# A nanobody against the helices of FlgN

The starting design was a nanobody directed at FlgN, a flagellar protein from Psychromonas, and it could not be placed on that target with any confidence. Every structure and every verdict on binding here came from prediction, not measurement.

Target sequence: MLALQLQQQLKNLNELQASLEEEKRCLTEKDFSAFNDILFNKQKLLQNIANTDKQISTEKNLTIISKDDQLSQAKESLENQLRDCQKLNAINGRLVELNMKSNKHLMQLMTQATGKNSVTYNQKGLLKGGQLLGKNIQA

Starting nanobody: EVQLVESGGGLVQPGRSLTLSCAASGFTSRIGIMGWYRQAPGKQRELVAAIDKTVILYADSVKGRFTISRDNAKNSIYLQMNSLRPEDTALYYCAAINASFRGAEYWGQGTQVTVSS

Folding the sequences together gives this model.
């Protein structure tokens, strides 16, 4: 059971990294046609990661992991992958700021025309599970 | 498209060993995680072992008896199964997960392992 949960978290973090790389591509190439879908899927991935982390991070499981070299290495790898995702997400956050600066006039016109802000980008909302694996990835 | 072909199954006596092989072909450059799963009659499919770049995971029931390895040059994984027991009797599947966003899962047809006196 614990090995399956660790394998599921490995899959989740690989998917998050790929989602963040696609987000970066969209920001770099200014291809926003699927951007809302990417952000929505990222939020779902973060929820899945947080839920799986709760299952792994029980006192019983953490004790089992600490006594098993392979499980400890798997936990360390997951933590390293999460840190890599955090770094990439910070890069993407800066790219979002740059794109919004270069399109500020258009975004203001669209907001005035609709009477609503059609795009919401919350640093906490980028990582709804901001306490992922017991770590906070807020700026 | 990725195709997975398992081999190495068979009928063996308890206490003996087998090596399973799984070769991936097709567009394999994006494969991240590979693993072995098994399904005994009337039971759910269960993880046996998984491997990616640096992480190896085993089910509790096979720790110390089974070893997974990966040959990246051949796009293959192996499962060395030692000290086989009747409870290891199952259809063994190879699986691979594409590392892309919304990555596809690929499964082999399976290879039968039967451990019986």
């Amino acid at each position: 059971m614990l090995a399956l949960q660790l394998q599921q978290q490995l899959k989740n973090l690989n998917e998050l990294q790929a989602s963040l790389e696609e987000e970066k591509r969209c920001l770099t190439e200014k291809d926003f046609s699927a951007f809302n879908d990417i952000l929505f899927n990222k939020q779902k991935l973060l929820q899945n990661i947080a839920n799986t982390d709760k299952q792994i991070s029980t006192e019983k499981n953490l004790t089992i992991i600490s006594k098993d070299d392979q499980l400890s290495q798997a936990k360390e790898s997951l933590e390293n992958q999460l840190r890599d995702c955090q770094k990439l997400n910070a890069i993407n956050g800066r790219l979002v700021e740059l794109n919004m600066k270069s399109n500020k006039h258009l975004m203001q016109l669209m907001t005035q025309a609709t009477g609503k802000n059609s795009v919401t980008y919350n640093q906490k909302g980028l990582l709804k599970g901001g306490q992922l694996l017991g770590k906070n990835i807020q700026a | 498209e990725v195709q997975l072909v398992e081999s190495g199954g068979g009928l063996v006596q308890p206490g003996r060993s087998l090596t399973l092989s799984c070769a991936a072909s097709g567009f394999t450059s994006r494969i991240g995680i590979m693993g072995w799963y098994r399904q005994a009659p009337g039971k759910q499919r269960e993880l046996v072992a998984a491997i990616d770049k640096t992480v190896i995971l085993y089910a509790d029931s096979v720790k110390g008896r089974f070893t997974i390895s990966r040959d990246n040059a051949k796009n293959s994984i192996y499962l060395q199964m030692n000290s086989l027991r009747p409870e290891d009797t199952a259809l063994y599947y190879c699986a691979a997960i594409n590392a892309s966003f919304r990555g596809a899962e690929y499964w082999g047809q399976g290879t039968q392992v039967t451990v019986s006196s």

Residues are numbered sequentially along each chain, not by an antibody scheme. All mutations were in the nanobody's binding loops, CDR1 to CDR3, and each mutant was built on and compared with the best design so far, the incumbent.

## The CDR2 and CDR3 loops

Ser100Val replaced a CDR3 serine whose partners, like all those of the starting design, were unknown. It was predicted to reduce affinity. The mutant had no reliable placement either, so contacts could not explain the loss.

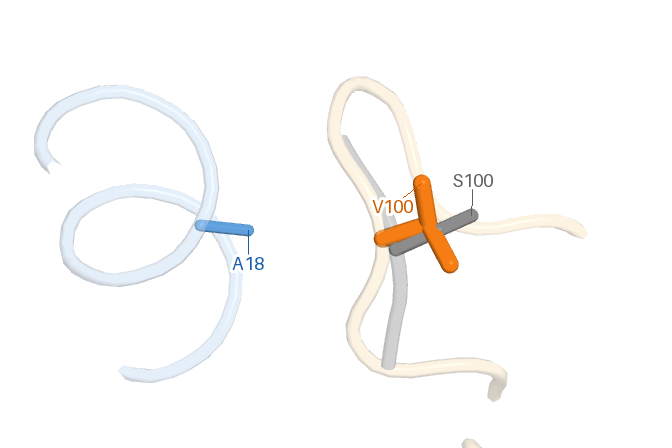
Ser100Val is shown near target Ala18, with the old side chain gray, the new one orange and the target blue. Dashes in these pictures mark polar contacts in a single prediction; some don't hold up in repeat predictions, and the text doesn't count them.

Asp52Asn+Val55Trp+Ile56Leu removed a charge from CDR2 and added a large ring. The prediction placed it below the incumbent. Its position stayed uncertain, and no single mutation could be blamed.

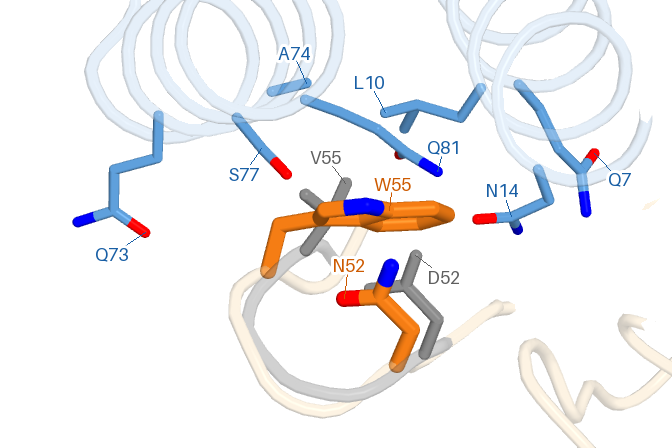
Val55Trp and Asp52Asn are shown with target residues including Leu10, Asn14 and Ala74.

Val55Asn+Ser100Tyr+Phe101His altered both loops at once. It made for a worse binder in the model. Two hydrophobic side chains had become polar, but without a dependable structure the cause remained open.

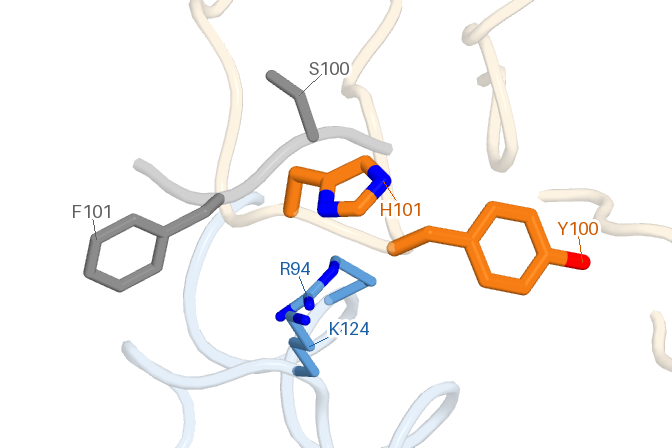
Phe101His and Ser100Tyr are shown near target Arg94 and Lys124, with the old binder laid onto the new pose.

Ala99Gln put a longer, polar side chain into CDR3. With it, the predicted hold on the target stayed about the same. No clear binding mode emerged, and the alanine was retained.

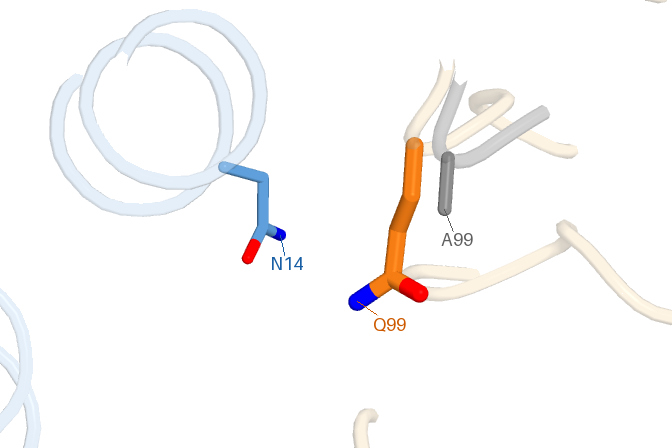
Ala99Gln is shown beside target Asn14.

Arg102Ser exchanged a long cationic side chain in CDR3 for a short neutral one. It was predicted to lower affinity. The arginine may have been useful, although no partner could be assigned to it.

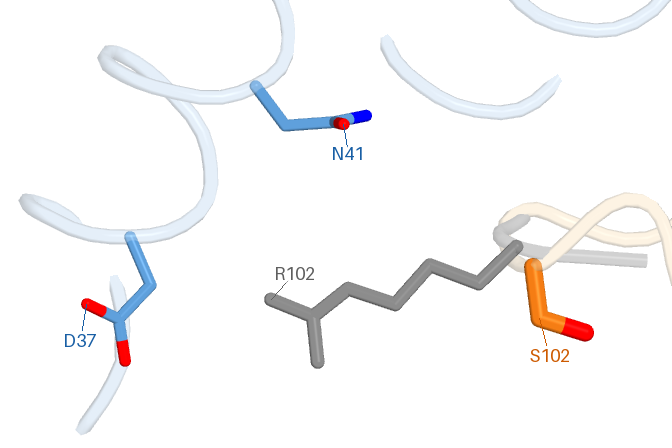
Arg102Ser is shown with target Asp37 and Asn41.

Ile56Leu+Tyr58Ala+Ala99Ser took an aromatic ring from CDR2 alongside two subtler changes. It ranked below the incumbent in the computation. Losing the ring's surface was one possible cause, but the complex remained ill defined and the mutations were not separated.

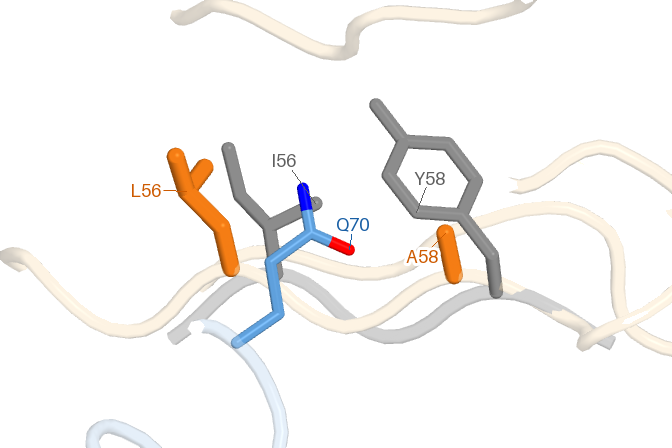
Tyr58Ala and Ile56Leu are shown near target Gln70.

Val55Met swapped a compact, branched CDR2 residue for a longer, flexible one. The result was a worse predicted binder, still with no settled orientation. Hydrophobicity alone was apparently not enough at this position.

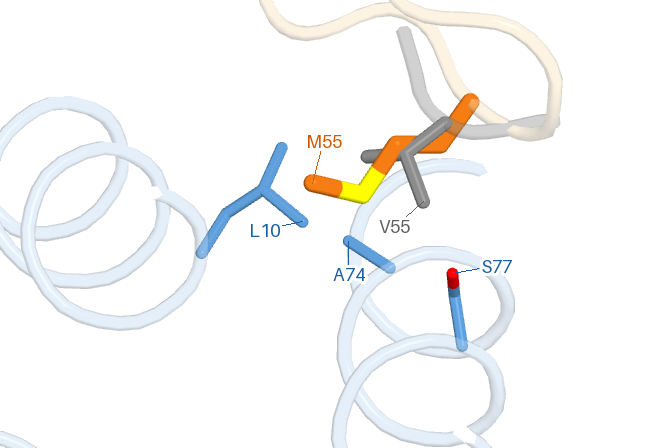
Val55Met is shown with target Leu10, Ala74 and Ser77.

Thr54Asn replaced the neighbouring threonine, also without known partners, with an amide-bearing residue. The predicted hold tightened greatly, and this mutant became the incumbent. The nanobody now took a definite position, with Asn54 making a backbone hydrogen bond to target Gln73. Asparagine accepts turn conformations that β-branched threonine disfavors, so it may have let CDR2 bend to fit the helix.

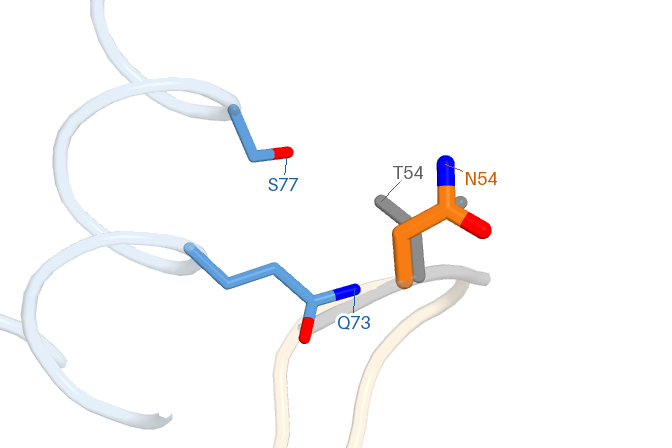
Thr54Asn is shown with target Gln73 and Ser77.

## CDR3 along the target's N-terminal helix

Phe101Pro, made with Asn54 in place, removed a ring that lay against target Ala18, Ser19 and Glu22. It was predicted to enhance affinity and was carried forward. Proline kept the contacts with Ala18 and Ser19 but not Glu22. Elsewhere, binder Ile33 gained packing against target Gln7, while binder Glu105 lost its salt bridge to target Lys11. A compact, rigid ring probably sufficed to cover two small helix residues while steadying the loop.

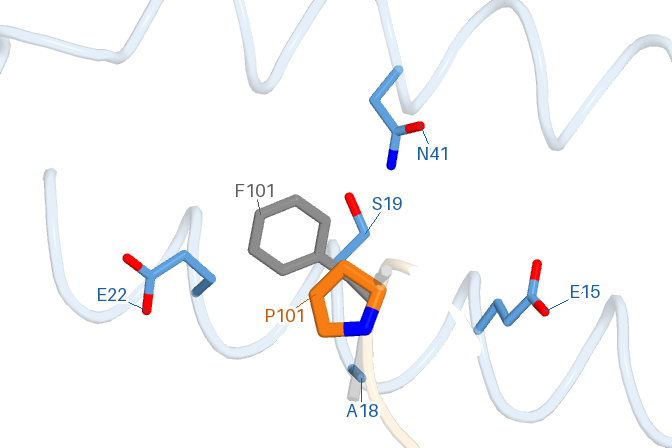
Phe101Pro is shown with target Glu15, Ala18, Ser19, Glu22 and Asn41.

Ala104Thr changed a CDR3 residue that had no lasting contact with FlgN. The prediction put it above the incumbent, which it replaced. Threonine had no consistent partner either, so contacts did not explain the gain.

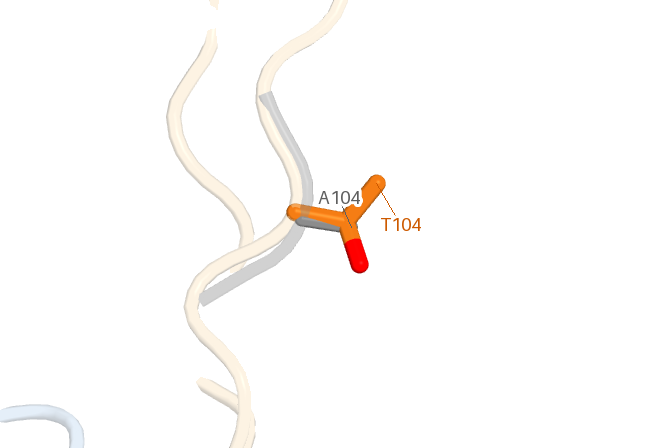
Ala104Thr is shown with no target residue close enough to draw.

Ser100Arg put a long, charged side chain where serine had only grazed target Glu15 and Ala18. It made for a far worse predicted binder. Arginine merely brushed Ala18, binder Asp52 and Val55 came away from target Leu10, and Pro101 left Ala18. Binder Ile56 met target Gln70 and the Glu105 salt bridge returned, without compensating. Changes across both loops suggested that the bulky residue had shifted the whole nanobody.

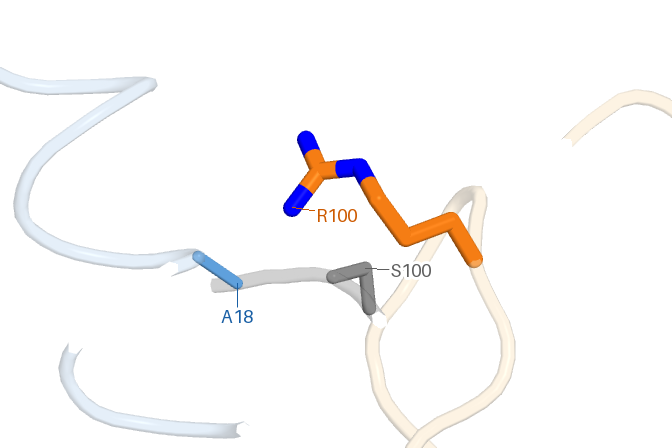
Ser100Arg is shown near target Ala18, with the old binder laid onto the new pose.

Gly103Phe added a ring where glycine had lightly touched target Lys11 and Glu15. With it, the modelled hold loosened sharply. Phenylalanine rested against target Asn14 and Glu15, and the Glu105 salt bridge again returned, but binder Pro101 lost both target Ala18 and Ser19. The ring seemed to prop the rest of the loop off the helix.

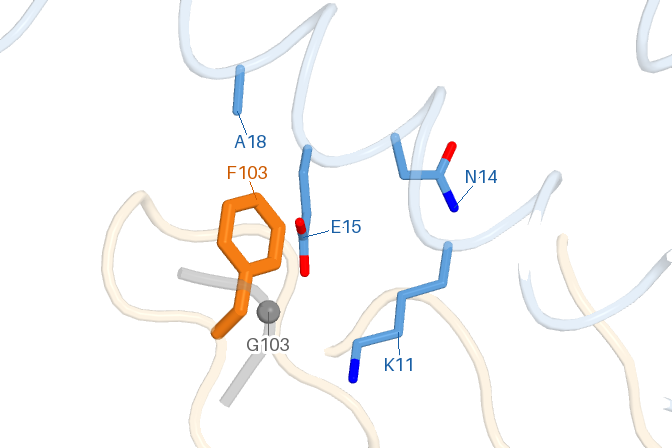
Gly103Phe is shown with target Lys11, Asn14, Glu15 and Ala18.

## The surface around target Leu10

Ile33Tyr+Ser100Tyr+Pro101Thr changed the CDR1 isoleucine covering target Gln7, Leu10 and Lys11, the serine skimming Glu15 and Ala18, and the proline on Ala18 and Ser19. The computation placed it far below the incumbent. No trustworthy placement survived. Crowding by either tyrosine or loss of proline's rigidity could have been responsible.

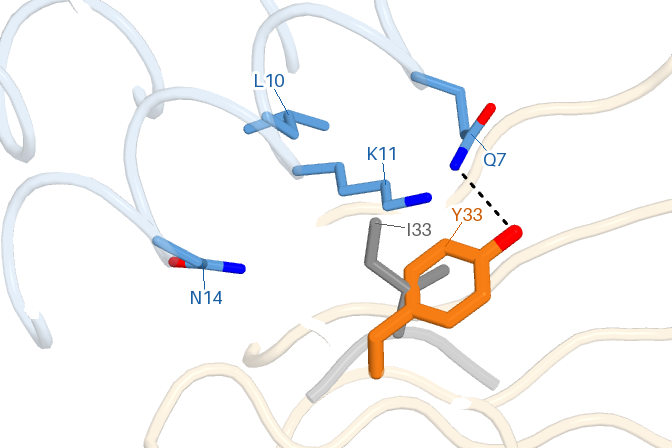
Ile33Tyr is shown with target Gln7, Leu10, Lys11 and Asn14.

Val55Tyr enlarged a CDR2 residue nestled against target Leu10 and Ala74. It was predicted to reduce affinity severely, and the nanobody lost its defined position. The space probably suited a small hydrophobic side chain, consistent with the earlier setbacks for methionine and for the combinations containing tryptophan or asparagine here.

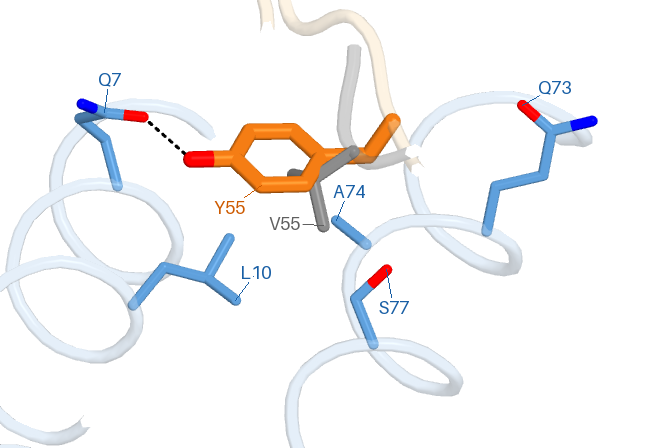
Val55Tyr is shown with target Gln7, Leu10, Gln73, Ala74 and Ser77.

Asp52Gln+Ser100Thr+Gly103Ser replaced an aspartate that lay on target Leu10 and hydrogen-bonded to Asn14, together with the two small CDR3 residues bordering target Glu15. It made for a better predicted binder and became the incumbent. Gln52 kept the aspartate's contacts, and Thr100 remained at the fringe of Glu15 and Ala18. Ser103 packed against Glu15 and made two kinds of hydrogen bond to it, one involving backbone. Binder Ala50 also reached target Gln7, while target Asn41 gained a backbone hydrogen bond with Pro101 and packing from Arg102. Serine plausibly offered the glutamate a partner without phenylalanine's bulk, although none of the three mutations was tested alone.

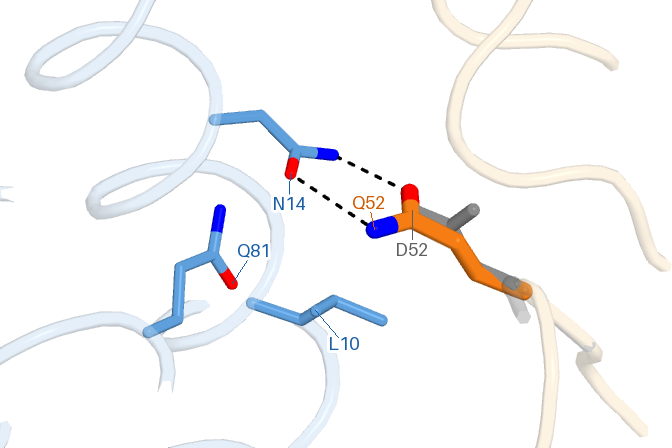
Asp52Gln is shown with target Leu10, Asn14 and Gln81.

## The interface as a whole

The best design overall carried Asp52Gln+Thr54Asn+Ser100Thr+Phe101Pro+Gly103Ser+Ala104Thr. It had a confidently modelled interface and was predicted to bind far better than the start.

Final nanobody: EVQLVESGGGLVQPGRSLTLSCAASGFTSRIGIMGWYRQAPGKQRELVAAIQKNVILYADSVKGRFTISRDNAKNSIYLQMNSLRPEDTALYYCAAINATPRSTEYWGQGTQVTVSS

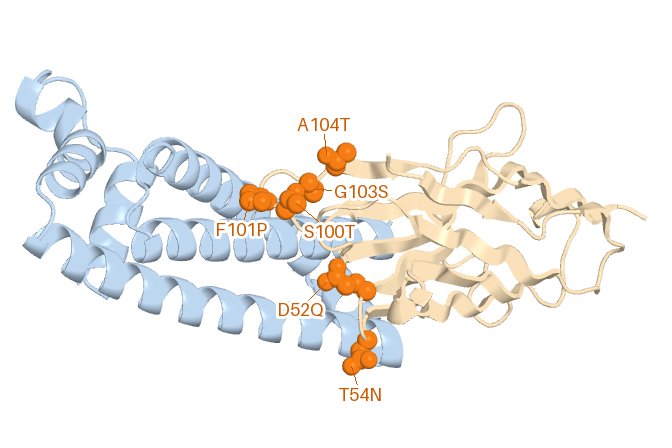
The final complex is shown with the target pale blue, the binder pale orange and the side chains that differ from the start as orange spheres.

The predictions favored compact hydrophobic residues at the centre of this helical site, with binder Ile33 over target Gln7, Leu10 and Lys11, and Val55 against Leu10 and Ala74. Around them, binder Leu47, Ala50, Leu57 and Ile97 lined the N-terminal helix, and Tyr58 lay on target Gln70. Binder Tyr37 and Gln52 hydrogen-bonded to target Gln7 and Asn14, respectively, while Lys63 and Glu105 formed salt bridges with target Asp68 and Lys11.

In the loops, the predictions favored asparagine at 54 beside target Gln73, proline at 101 over Ala18 and Ser19, and, for unclear reasons, threonine at 104. Glutamine at 52 and small hydroxyl-bearing residues at 100 and 103 were favored as a set, and Arg102 was better kept than shortened to serine. They disfavored larger residues at 55, valine or arginine at 100, and phenylalanine at 103. A new contact was a poor trade when it came at the cost of close packing along the helix.